The target is SsrA-binding protein.

Target sequence: MKIIAANKKATYDYNISLKLDAGIVLTGSEVKSLRNISPSIKESYIEEKDAELWLKNCFIKKYASSSDKDNDPTRSRKLLVNRKELNKILGSIRRDGFSVVPITMFFSTKGFVKLSIGLGKGKKKYDKREDQKSKDWNRNKQRLLKNN

Starting minibinder: SKEDAVFSAENEDYAVEIHRKYDPEDGSVNYDIAIGDKDGELGQRFYNISADTEEKQEKSEDFVKELLELVEDEESTLEQAEAAIESFIEKLAQ

Co-folded model of the target and the binder:
Amino acid sequence: MKIIAANKKATYDYNISLKLDAGIVLTGSEVKSLRNISPSIKESYIEEKDAELWLKNCFIKKYASSSDKDNDPTRSRKLLVNRKELNKILGSIRRDGFSVVPITMFFSTKGFVKLSIGLGKGKKKYDKREDQKSKDWNRNKQRLLKNN
Amino acid sequence: SKEDAVFSAENEDYAVEIHRKYDPEDGSVNYDIAIGDKDGELGQRFYNISADTEEKQEKSEDFVKELLELVEDEESTLEQAEAAIESFIEKLAQ
């Protein structure tokens, strides 16, 4: 596994309850580009349409004009998971208010590009605030317990 | 006694990587297939074979072996392999 790009903001903004690896449909130009140039996945997102998952707004710089059909660097790209994984994701999105977020893009052992995706809910401002307060309180407690 | 496994094959023009995933809860088997050309314009594609019965699992194991042999044939093409995968998936769904 070789990481191509990471969306570190995903785990900051979401409580991720499930992670799984998805296939991503790419043109040859896009695969060649990813071998040499890091993409941007920080602004990307995943949408469900007609019981399929799509990676949107993922910038992959054009490598070569070997095919004029594939000249949009932010085109929608189909994601593939198995049927059981898809049914679980669709159920969570439709009934439980979950979002699917891109986490990392990577090369498999045999050199295929894949995307790690996460099923999660957005963190509330209260939860983030409590996490920060707890860290600050623990730091202050540690200082008070030390004899300087 | 089903187990997860990884298979692969390639020729000069294209390659396939297959992950067999066993689900111990219901005994089903899934094959995640990655296929793509090495230097062509076709890129990469992914397919899934889902086998929830012993009959489908046997047919799928046979197909995976045939697919790996097809890919190792230097005269075979990515399009032929994809067509074989799509045809098998359609037959399995009947």

All structures and binding outcomes here were predicted by a model, and none was measured experimentally.

## Round 1: Gln44

Q44T, on the binder's fourth strand, greatly reduced predicted binding relative to the starting design, our first reference. Gln44 had hydrogen-bonded to the target backbone at Ile24, Leu26 and Val113 while packing against Leu26, Val31 and Val113. The mutant could not be placed reliably, but a short, branched threonine probably lacked the reach for that network.

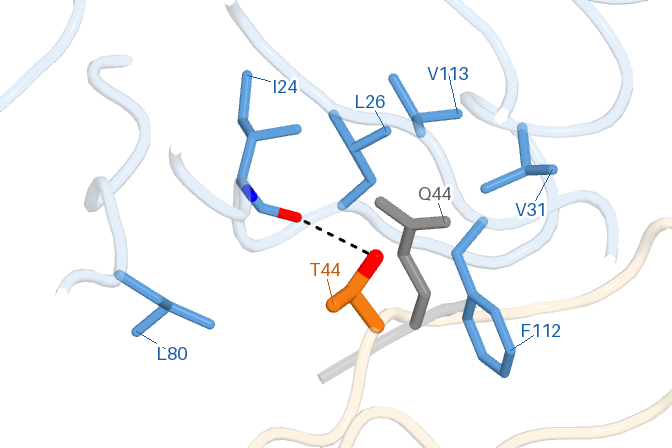
Q44T near target Ile24, Leu26, Val31 and Val113, with the old side chain gray, the new one orange and target residues blue. The close-ups each come from a single predicted structure, whose polar contacts are dashed; the text follows the consensus of the predictions, so the two can differ.

## Round 2: Asn48

N48G, farther along that strand, made a far poorer predicted binder. Asn48 had rested against target Asn82, and the model found no convincing arrangement without it. Glycine removed the side chain and may also have loosened the strand.

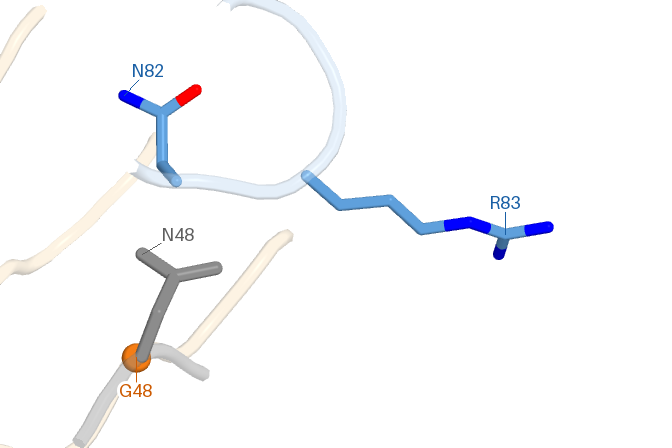
N48G beside target Asn82 and Arg83.

## Round 3: Val16, Arg45 and Phe46

V16F+R45D+F46W underperformed badly in silico. On the binder's second strand, Val16 had only grazed target Phe112. On its fourth, Arg45 had contacted target Val25 and the Leu26 backbone, and Phe46 had nestled among target Gly23, Ile24, Leu80 and Lys114. The charge reversal or the larger rings could have been responsible, but the complex was too uncertain to tell.

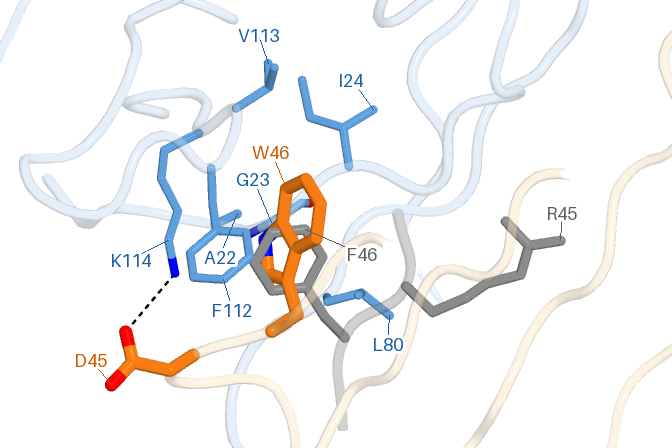
R45D and F46W near target Gly23, Ile24, Leu80 and Lys114.

## Round 4: Asp39

With the loop mutation D39P, the design was much less likely to bind, by the model. The backbone of Asp39 had hydrogen-bonded to target Lys32. No dependable pose emerged, though proline's ring may have forced the loop out of the shape that bond required.

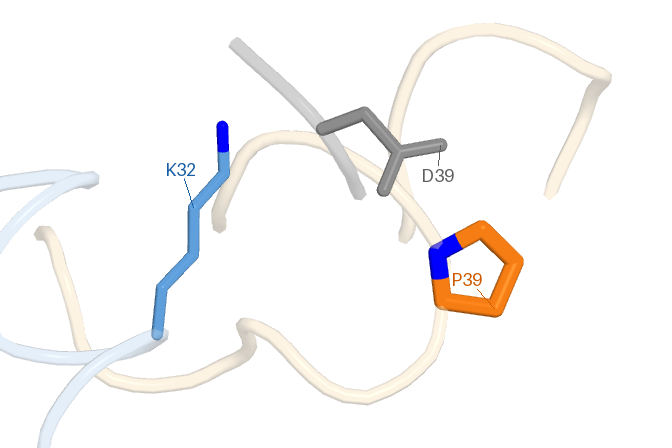
D39P overlaid on the reference pose, with target Lys32.

## Round 5: Asp26, Gln44 and Phe46

D26A+Q44N+F46H was predicted to bind far worse. Alanine could not keep the salt bridge from the binder's loop to target Lys84, asparagine shortened the side chain reaching for the target backbone, and histidine offered target Ile24 and Leu80 a more polar ring. The mutant's placement was unreliable, and no single mutation could be blamed.

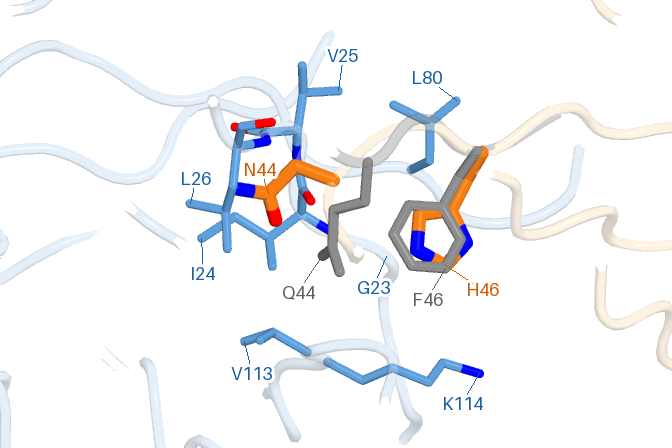
Q44N and F46H overlaid on the reference pose, near target Ile24, Leu26, Leu80 and Val113.

## Round 6: Leu42

L42E improved predicted binding and became part of the reference. Both leucine and glutamate at this loop position merely brushed target Leu26 and Gly28, so the contacts did not explain the gain.

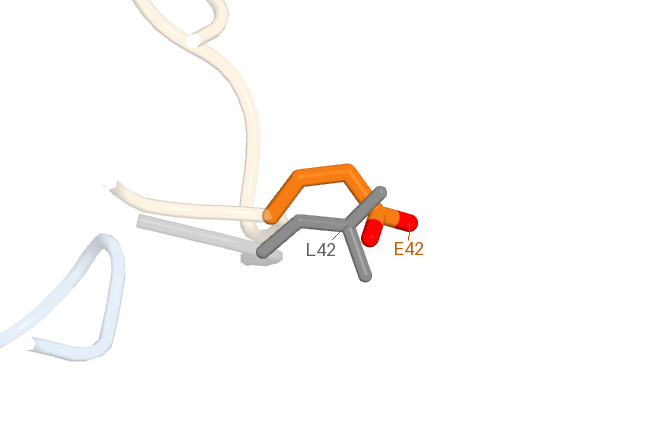
L42E, with no target residue near enough to draw.

## Round 7: Asp32

D32M, on the third strand, gave a better predicted binder and was carried forward with L42E. Asp32 had sat near the like charge of target Glu85, whereas methionine packed against target Leu80 and Val81. Trading repulsion for hydrophobic contact was the likely benefit. Binder His19 also picked up a hydrogen bond to target Lys114, and binder Arg45 settled against target Val25.

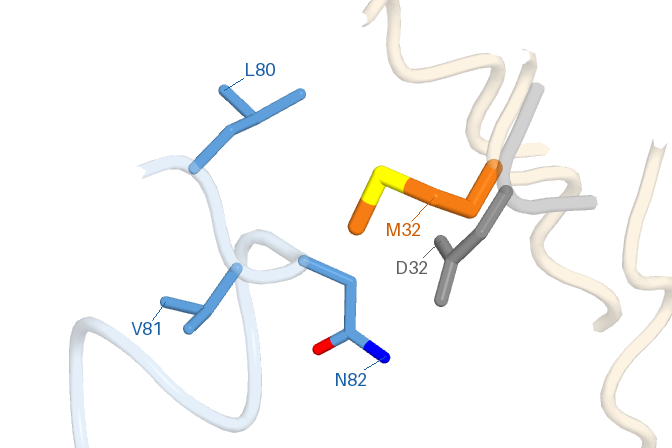
D32M with target Leu80, Val81 and Asn82.

## Round 8: His19

H19D, on the second strand, left predicted binding essentially unchanged and was not kept. The hydrogen bond to target Lys114 became a salt bridge, and binder Glu17 paired with the same lysine, while binder Met32 lost touch with target Val81. The added charge pairing brought no evident net advantage.

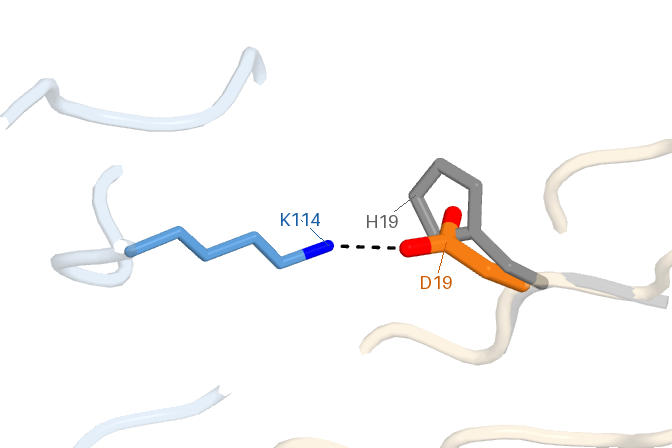
H19D beside target Lys114.

## Round 9: Glu17

Predicted binding fell sharply with E17K. From the second strand, Glu17 had hydrogen-bonded to target Ser108 and the Lys110 backbone, lying against Lys110 and Phe112. The model could not dock the mutant with confidence. Plausibly, a positive charge was unwelcome so near target Lys110 and Lys114.

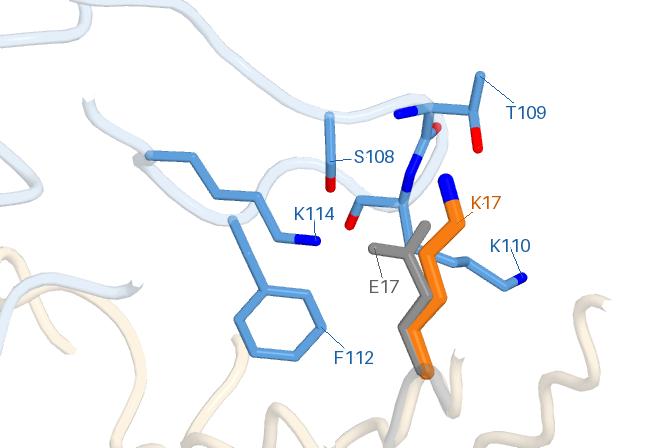
E17K overlaid on the reference pose, near target Ser108, Lys110, Phe112 and Lys114.

## Round 10: Ala34

A34M, on the third strand, underperformed the reference by a wide margin in silico. Methionine kept alanine's contact with target Phe112 and reached Lys114, but binder Phe46 lost its packing on that lysine. Binder Met32 and Arg45 also came away from target Val81 and Val25, respectively, suggesting that the extra bulk disturbed a close fit.

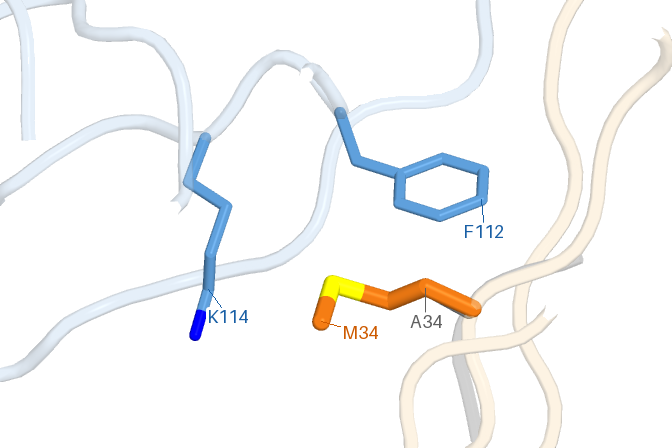
A34M with target Phe112 and Lys114.

## Round 11: Asn30

N30R, also on the third strand, was predicted to bind much worse. Arginine preserved the packing against target Asn82 and formed a salt bridge with Glu85, while binder Glu41 gained one with target Lys32. However, the arginine also lay close to target Lys84, and that repulsion may have outweighed the gains.

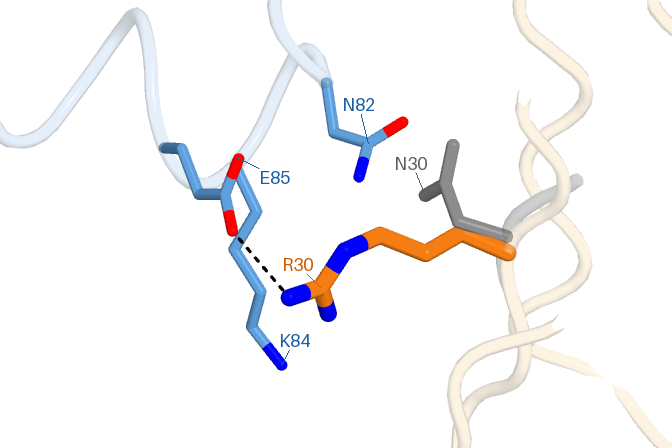
N30R among target Asn82, Lys84 and Glu85.

## Round 12: Asn30 again

N30G reduced predicted binding, though less severely. Glycine gave up the contact with target Asn82, and the binder's His19 and Arg45 lost theirs with target Lys114 and Val25. Taken with the arginine result, this suggested that a modest, uncharged side chain suited the position.

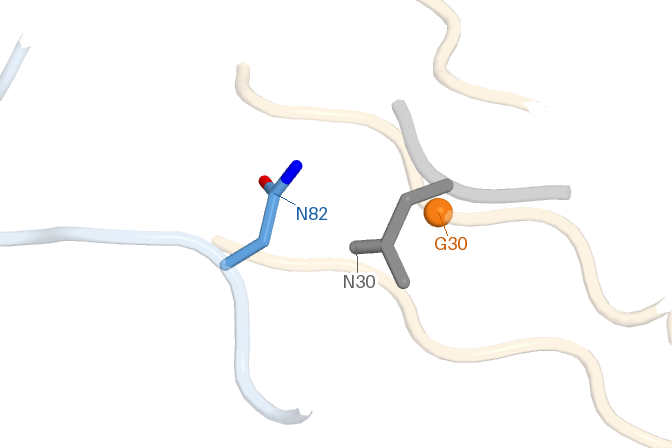
N30G beside target Asn82.

## Round 13: His19, Asp39 and Gly40

H19D+D39S+G40D was about as likely to bind as the reference, by the model, and was set aside. Binder Asp19 and Glu17 again paired with target Lys114. In the loop, Ser39 lost the backbone hydrogen bond to target Lys32, but Asp40 packed against target Val31 and Lys32 and bridged to Arg35, where glycine had made little contact. Binder Gln44 and Arg45 lost packing on target Phe112 and Val25, so gains and losses may have cancelled.

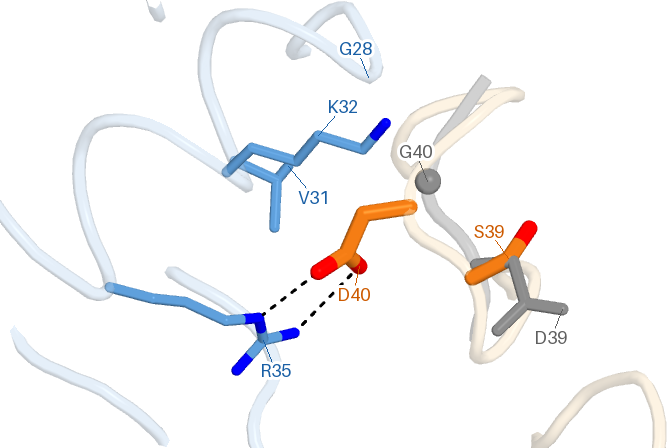
D39S and G40D near target Gly28, Val31, Lys32 and Arg35.

## Round 14: Asp39 again

D39W produced a poorer predicted binder. Tryptophan only skimmed target Lys32, and the backbone hydrogen bond disappeared, as did the contacts of binder His19 and Arg45 with target Lys114 and Val25. The large ring apparently found no surface to compensate.

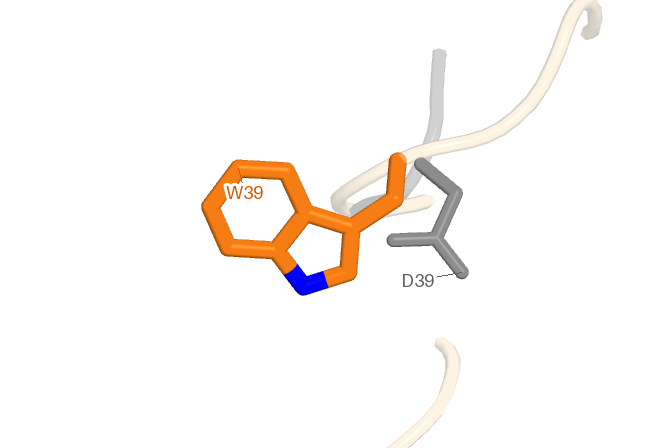
D39W, with no target residue within drawing distance.

## Round 15: Gly36

G36Y, on the third strand, made binding far less likely in the model. Tyrosine packed against target Phe112, which glycine had scarcely reached, but binder Gln44 lost its own contact with that ring. The hydrogen bonds from binder Glu17 to the target Lys110 backbone and from binder His19 to target Lys114 also went, consistent with crowding.

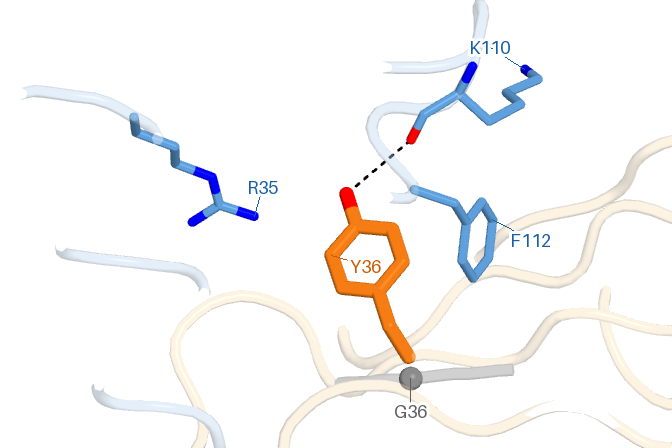
G36Y with target Arg35, Lys110 and Phe112.

## Round 16: Glu41

The loop mutation E41S strongly reduced predicted binding. In the reference, Glu41 only lightly touched target Gly28, and serine grazed Gly28 and Lys32. Binder His19 and Arg45 again let go of target Lys114 and Val25. Losing a negative charge near target Lys32 may have mattered, but the local contacts hardly accounted for so large a drop.

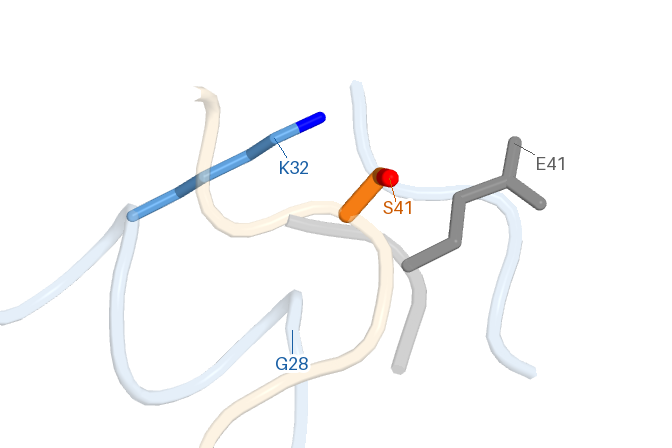
E41S near target Gly28 and Lys32.

## Round 17: Phe7, His19 and Ser50

F7Y+H19D+S50Y outperformed the reference in silico and replaced it. On the fourth strand, Ser50 had barely reached target Arg83, whereas tyrosine packed against both Arg83 and Lys84, whose long side chains can accommodate an aromatic ring. Position 7, on the first strand, made no lasting target contact before or after. Binder Asp19 only brushed target Lys114, which formed a salt bridge with binder Glu17, and binder Asn48 lost its packing on target Asn82. Tyr50 offered a plausible explanation, but it was never tested alone, so the gain belonged to the combination.

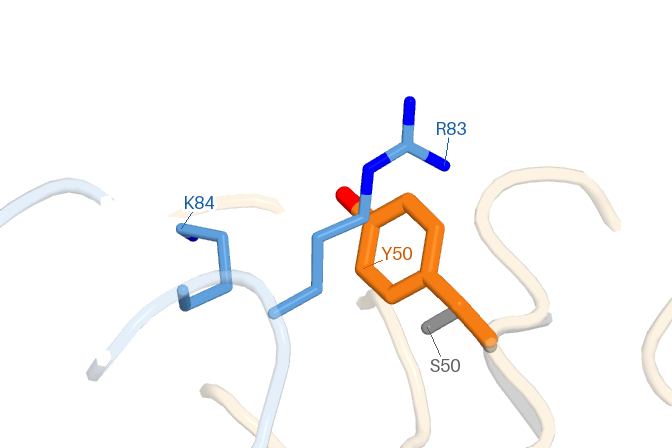
S50Y with target Arg83 and Lys84.

## What the predictions favor

The best design carried F7Y+H19D+D32M+L42E+S50Y. It was predicted to bind far better than the start, with a confidently modelled interface.

Final sequence: SKEDAVYSAENEDYAVEIDRKYDPEDGSVNYMIAIGDKDGEEGQRFYNIYADTEEKQEKSEDFVKELLELVEDEESTLEQAEAAIESFIEKLAQ

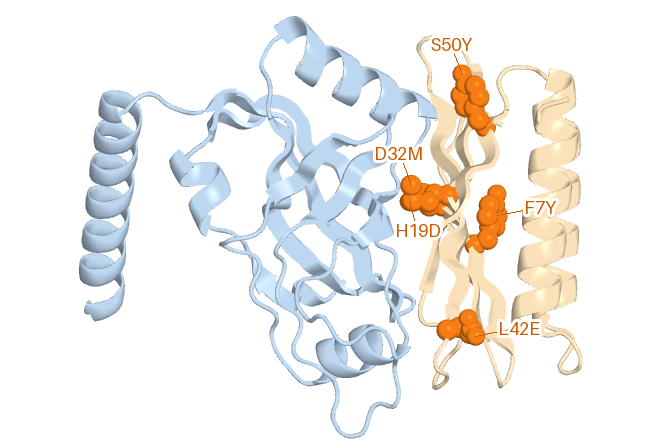
The final complex, with the target pale blue, the binder pale orange and side chains that differ from the start as orange spheres.

The predictions favor a binder whose fourth strand lies along target Gly23 to Leu26, with a glutamine at 44 to reach the target backbone and a phenylalanine at 46 against target Ile24 and Leu80, although Phe46 was only ever mutated in combination. Around target Leu80 to Asn82, they favor a hydrophobic methionine at binder position 32 and neutral asparagines at 30 and 48, possibly helped by a tyrosine at 50.

Acidic binder residues suit the target's lysines in these models: Glu17 near Lys110 and Lys114, Asp23 and Asp26 at Lys84, and a loop carrying Asp39, Glu41 and Glu42 toward Gly28 and Lys32. Binder Lys21 complements target Glu85.

The predictions disfavor positive charge at binder positions 17 and 30, an acid at 32, glycine at 30 or 48, a shorter side chain at 44, and proline or tryptophan at 39. They also favor keeping positions 34 and 36 small opposite target Phe112, where larger side chains gained contacts of their own while their neighbours lost established ones.